Interviewer: The target is a putative tetratricopeptide-like helical domain-containing protein from Helianthus annuus.

Target sequence: MVDHALELFAKMTEKGVLANIITYNSLIHGLCNFGRETEATKMLIDMEEEGQGYVKDVEFVVQAIARRGLHPNVITYNALIDGYCLRGQMDEAEKILDGMVDKELVPNIMTYNSLINGYRKKKRIHKAWRLFQEIQDKGLIPDVVTYSSMLQGLFESGNPAAARELFNKMQVKGQVPNICSYRILFHGMCKNYQCSDALAHFWSLGNKESMEDVGLYNILIDGCSKCGNPSLTMDLFD

Starting binder: SKEEIAEFMIFLFRIFFRIFLYRLKYYADDDDDDDDPEEREINAENGFLASVRKFPSFLEFLEDLYNELLKRS

Computed backbone of the complex, before any changes:
Amino acid sequence: MVDHALELFAKMTEKGVLANIITYNSLIHGLCNFGRETEATKMLIDMEEEGQGYVKDVEFVVQAIARRGLHPNVITYNALIDGYCLRGQMDEAEKILDGMVDKELVPNIMTYNSLINGYRKKKRIHKAWRLFQEIQDKGLIPDVVTYSSMLQGLFESGNPAAARELFNKMQVKGQVPNICSYRILFHGMCKNYQCSDALAHFWSLGNKESMEDVGLYNILIDGCSKCGNPSLTMDLFD
Amino acid sequence: SKEEIAEFMIFLFRIFFRIFLYRLKYYADDDDDDDDPEEREINAENGFLASVRKFPSFLEFLEDLYNELLKRS
């Protein structure tokens, strides 16, 4: 997909643009390879200080395509919804969603993922859960992002039994948990005083990749220490 | 007209790339009021994953728009 963007830009123009493409390609490549603390964070801080903002940029795109006789599509509306959701402006996001539906554009999984994450961050777990059920009622397939947001929300709201059930259902539904999924699971279980169950689940994994992840060990060590069971912590060192 | 279309597509790409970077910052920053470093790391990685999965959608949108603008020119 990144290669297609480079081809598109190369076909559009030869001058000045090539330097910009190389610059953006370097940034994208660096960000895709970085899992954590990166120079990208410094660049993002500088960009925010310029005062633009996500929603304003999307609105500018909408106006720019309208001036060329084109109409916003699902991707454009999803960007607006996402921008408002990230700001916690859920009422504004819902208004954009209503406008999207009024224009006969069909919300997709990315639409729901933005809304679910927005309601999770606002501690509105009941709304997030209703949206998750609506995904299934509409025949959409939740993805790893959908499950991650819902799992985090359920643990954060003190519903570890529902979260653990959802994690199992995720696998039954054909979504393979990745390392981030397990970090969410174990961190959530530890925060809900289920450290022994988290440790037992960790050891039941035969997956060498999960046992090599320092982040999982740190989560379990911290969680077991806070549960006041140093012997469980010592088992992780062995 | 082709030159104008190319300049417009580069302009849109820059905006979508800035949106991508904004998403990464937002997921990284939102947990500063939480004294849980492991939760901060989880949120940053989930934000990165979610943002990377959105980027092909942006590129597809740009490609479709490019083709539509060429067809109308």

Designer: All structures and binding effects here are computer predictions, not measurements.

Interviewer: The first step is F58Q, where the binder's phenylalanine rests against target I75. What happens?

Designer: It ranks far lower. Glutamine only grazes I75, suggesting that a polar amide cannot replace the ring's hydrophobic contact.

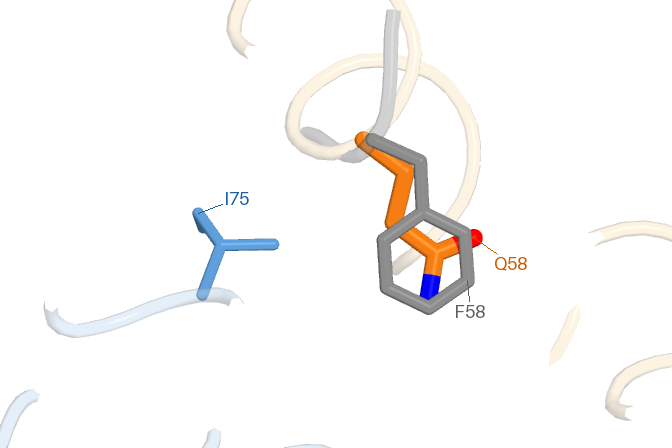
F58Q beside target I75, with the old side chain gray, the new one orange and target residues blue. Only one of the repeated predictions is pictured each time, with dashes for its possible hydrogen bonds; the text counts only contacts that most of the models share.

Interviewer: What about Y22F, L24K and L59P? Binder Y22 lies against target Y54, while the leucines have no consistent partner.

Designer: The design falls far behind in the prediction and cannot be placed reliably on the target. Proline may disrupt the second helix, but any of the three could be responsible.

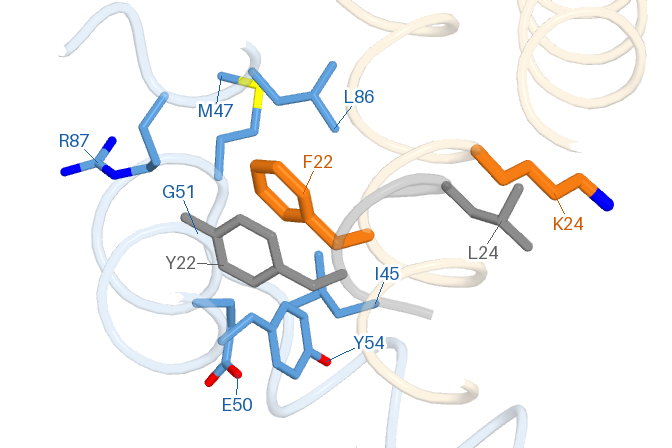
Y22F and L24K, with target residues including M47, Y54 and L86.

Interviewer: Next come A6V, K25D and F48T. Binder A6 has no steady contact, K25 meets target L44 and forms a salt bridge with E48, and F48 touches target C32.

Designer: The ranking hardly moves, so the parent stays. Aspartate keeps L44 but loses the bridge, and neither valine nor threonine has a regular partner. The lost contacts may be dispensable, or offset by new ones, such as binder F16 against target V61.

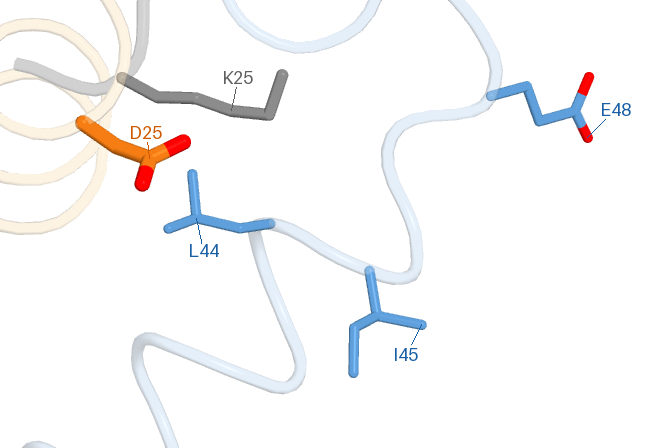
K25D with target L44, I45 and E48.

Interviewer: And A6M, a longer side chain for that unengaged alanine?

Designer: It comes out about level. Methionine merely brushes target E14, probably too little to matter.

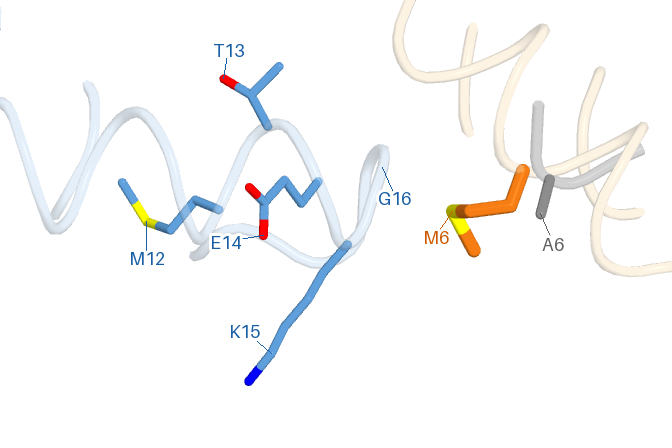
A6M with target residues M12 through G16.

Interviewer: Take L21I, Y26L and N43E. Binder L21 contacts target L44 and M47, Y26 leans on target L86 and hydrogen-bonds to its backbone, and N43 hydrogen-bonds to target Q152.

Designer: Together they are predicted to diminish binding sharply, leaving no trustworthy arrangement. Leucine lacks tyrosine's hydroxyl, isoleucine changes the shape and glutamate adds charge, but their effects cannot be separated.

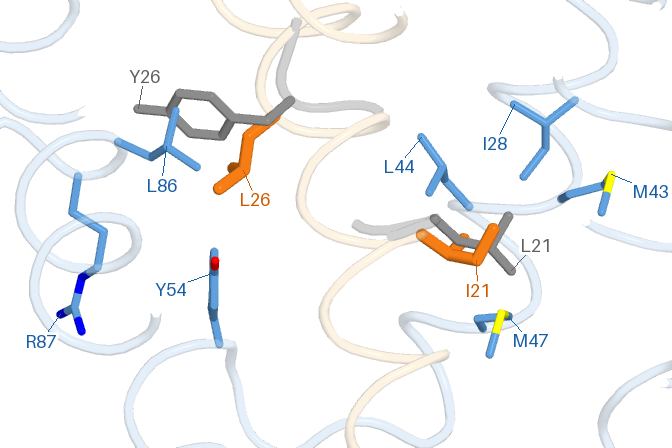
L21I and Y26L, with target residues including L44, M47 and L86.

Interviewer: How does L12K fare? That leucine sits against target V61.

Designer: Far lower than the parent, with no dependable placement. Putting a charge against valine probably spoils a hydrophobic contact the first helix needs.

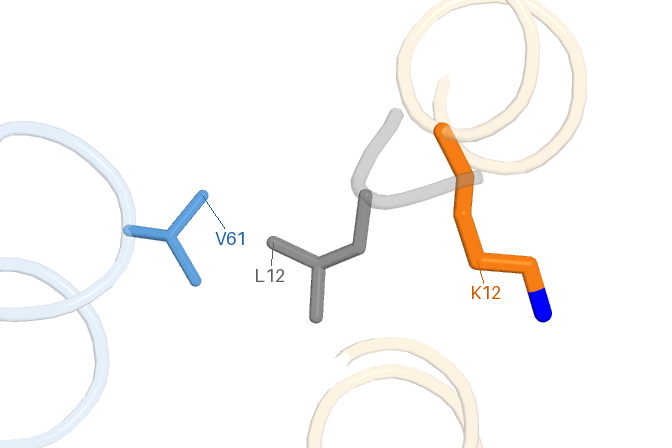
L12K beside target V61.

Interviewer: F61H exchanges one ring for another where the binder meets target N73 and I75.

Designer: It also ranks far lower, and the complex becomes uncertain. Histidine is smaller and more polar, so a ring alone seems insufficient here.

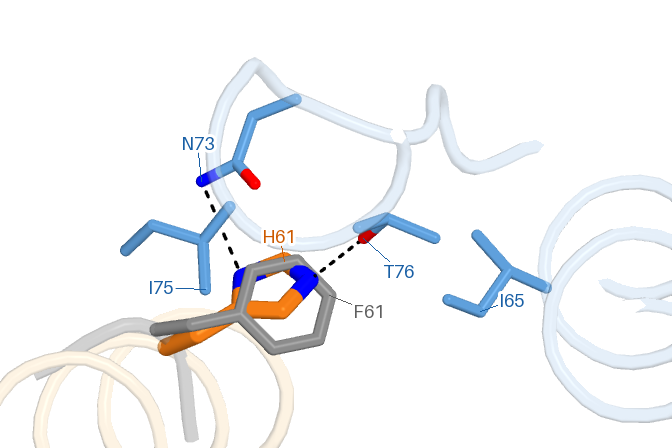
F61H with target I65, N73, I75 and T76.

Interviewer: Now E38T, E39L and F48W. Binder E38 touches target N218 and I219, E39 touches target H187 near the like-charged E156, and F48 meets target C32.

Designer: This step comes out behind. Threonine contacts H187 and I219, leucine keeps H187, and tryptophan keeps C32. Elsewhere, binder E41 loses its salt bridge to target R183, and binder Y26 its hydrogen bond to target L86. Those losses may outweigh any relief of repulsion, though no single substitution can be blamed.

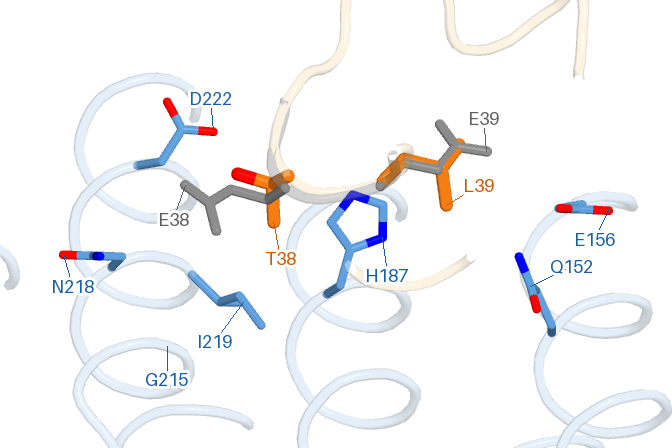
E38T and E39L, with target residues including E156, H187, N218 and I219.

Interviewer: What does A6V do alone, given that the alanine has no regular partner?

Designer: Predicted binding is essentially unchanged, although valine reaches target T13 and E14. Position 6 appears tolerant, and an added contact need not help.

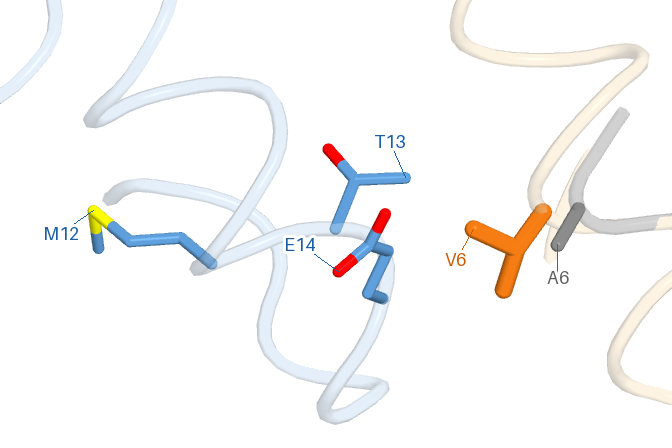
A6V with target M12, T13 and E14.

Interviewer: Consider I10L, A50N and K54A. Binder I10 touches target T13, A50 touches target V145, and K54 skims target D82, M110 and S114.

Designer: The combination ranks lower. Leucine loses T13, asparagine retains V145, and alanine only grazes M110. Reduced packing could explain it, as could a polar group beside valine.

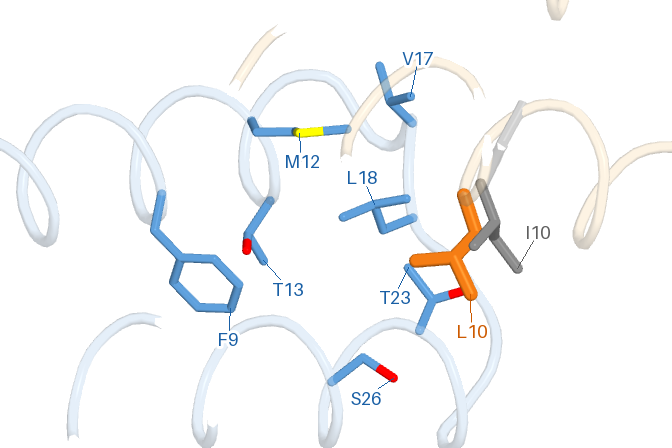
I10L, with target residues including F9, T13 and L18.

Interviewer: Then K54M by itself, replacing the lysine that skims target D82, M110 and S114?

Designer: It is predicted to boost binding substantially and becomes the parent. Methionine lightly touches the same residues, while binder Y22 gains contacts with target E48 and G53, including a hydrogen bond to the G53 backbone. A long, uncharged side chain may suit this partly hydrophobic spot, but its own contacts don't explain so large a gain.

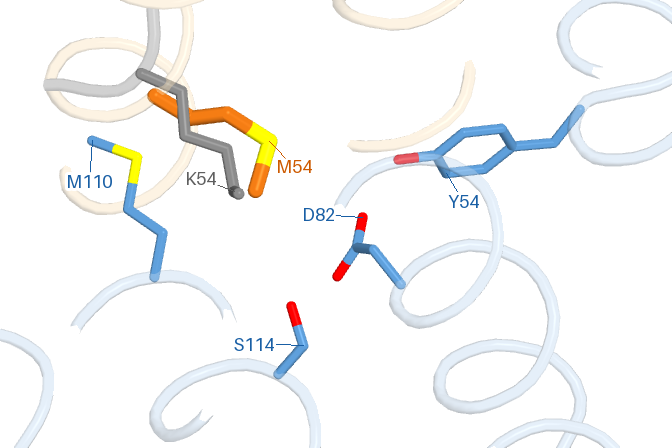
K54M with target Y54, D82, M110 and S114.

Interviewer: On that parent comes S57D. The binder's serine lies against target M110.

Designer: It falls behind in the prediction. Aspartate contacts target I75 instead, and binder R14 loses a salt bridge to target E50. A charge is probably unwelcome between these hydrophobic neighbors.

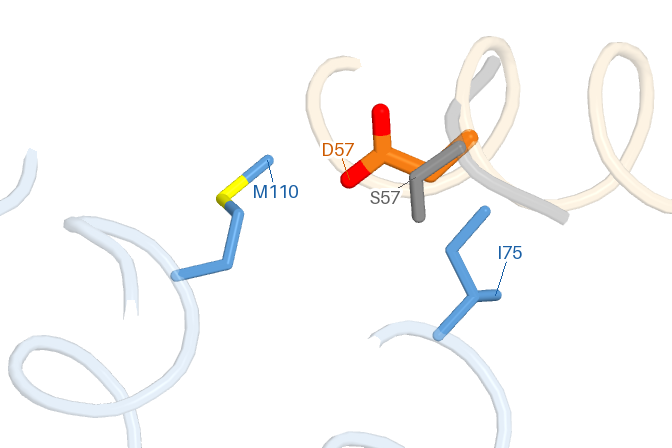
S57D with target I75 and M110.

Interviewer: What of R53Q? In this parent, the arginine rests on target V144.

Designer: The substitution ranks lower, even though glutamine hydrogen-bonds to target N113 and D143 and touches V145. Arginine's length, or its charge near D143, may be worth more. Binder Y22 also loses its contact with target E48.

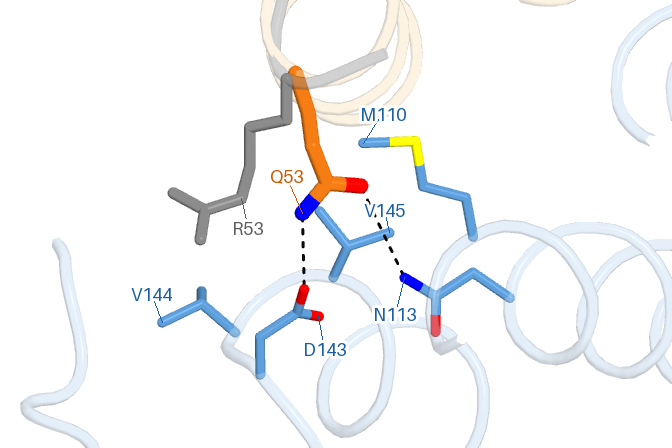
R53Q with target M110, N113, D143, V144 and V145.

Interviewer: Next are E7S, R23P and R53M. Binder E7 has no steady partner, R23 forms a salt bridge with target D82, and R53 touches target V144.

Designer: Predicted binding drops steeply, and no convincing complex emerges. Proline would remove the bridge and could distort the first helix, making it a suspect, though the other substitutions may contribute.

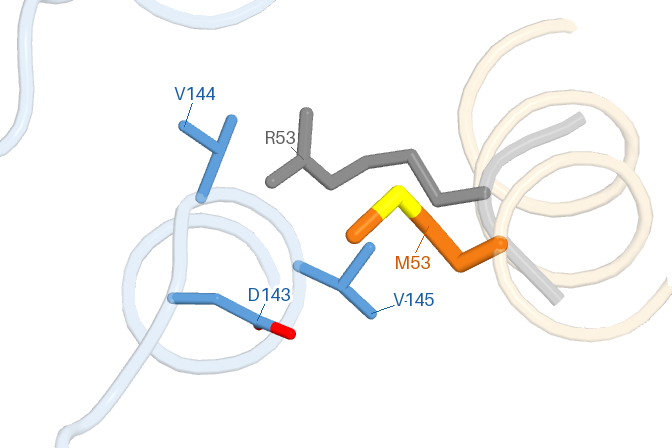
R53M with target D143, V144 and V145.

Interviewer: And M9V, L49I and Y66R? Binder M9 contacts target F9, L49 brushes target V144 and N178, and Y66 has no consistent contact.

Designer: This step comes out ahead and is kept. Valine only grazes target L18, isoleucine settles against target C180, and arginine hydrogen-bonds to the backbone of target G16. Binder M54 also sits more closely against target D82. These contacts may help, but no substitution can be credited individually.

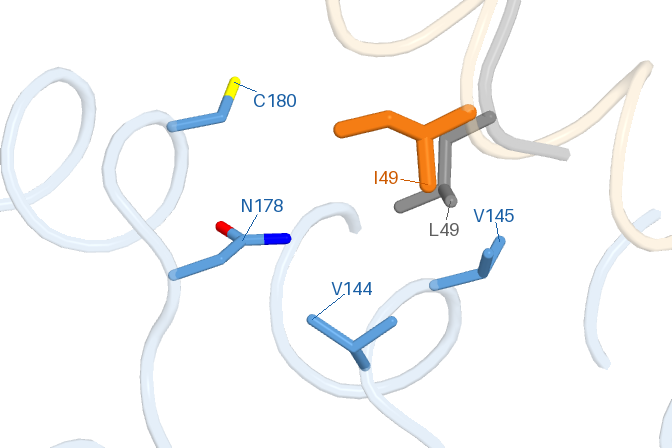
L49I with target V144, V145, N178 and C180.

Interviewer: Which design is best overall?

Designer: That one, carrying M9V, L49I, K54M and Y66R. It ranks far higher than the start, and its interface is predicted with confidence.

Final binder: SKEEIAEFVIFLFRIFFRIFLYRLKYYADDDDDDDDPEEREINAENGFIASVRMFPSFLEFLEDLRNELLKRS

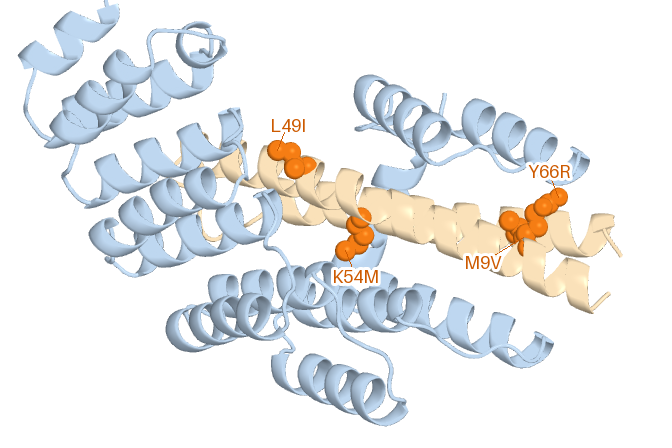
The final complex, with the target pale blue, the binder pale orange and side chains that differ from the start as orange spheres.

Interviewer: What does this target want from a binder?

Designer: The predictions favor hydrophobic side chains along both helices. The clearest cases are binder L12 against target V61, and binder F58 and F61 against target I75. They also favor methionine over lysine at binder position 54, serine over aspartate at 57, and arginine over glutamine at 53, where the final design bridges to target D143.

The modelled interface also pairs binder R18 and R23 with target D57 and D82, and has hydrogen bonds from binder Y26 to target L86 and binder N43 to target Q152, though none is tested alone. Binder V9, I49 and R66 are favored as a set, while position 6 offers latitude.

The predictions argue against polar or charged replacements at binder positions 12, 58 and 61 and, less certainly, against proline within either helix.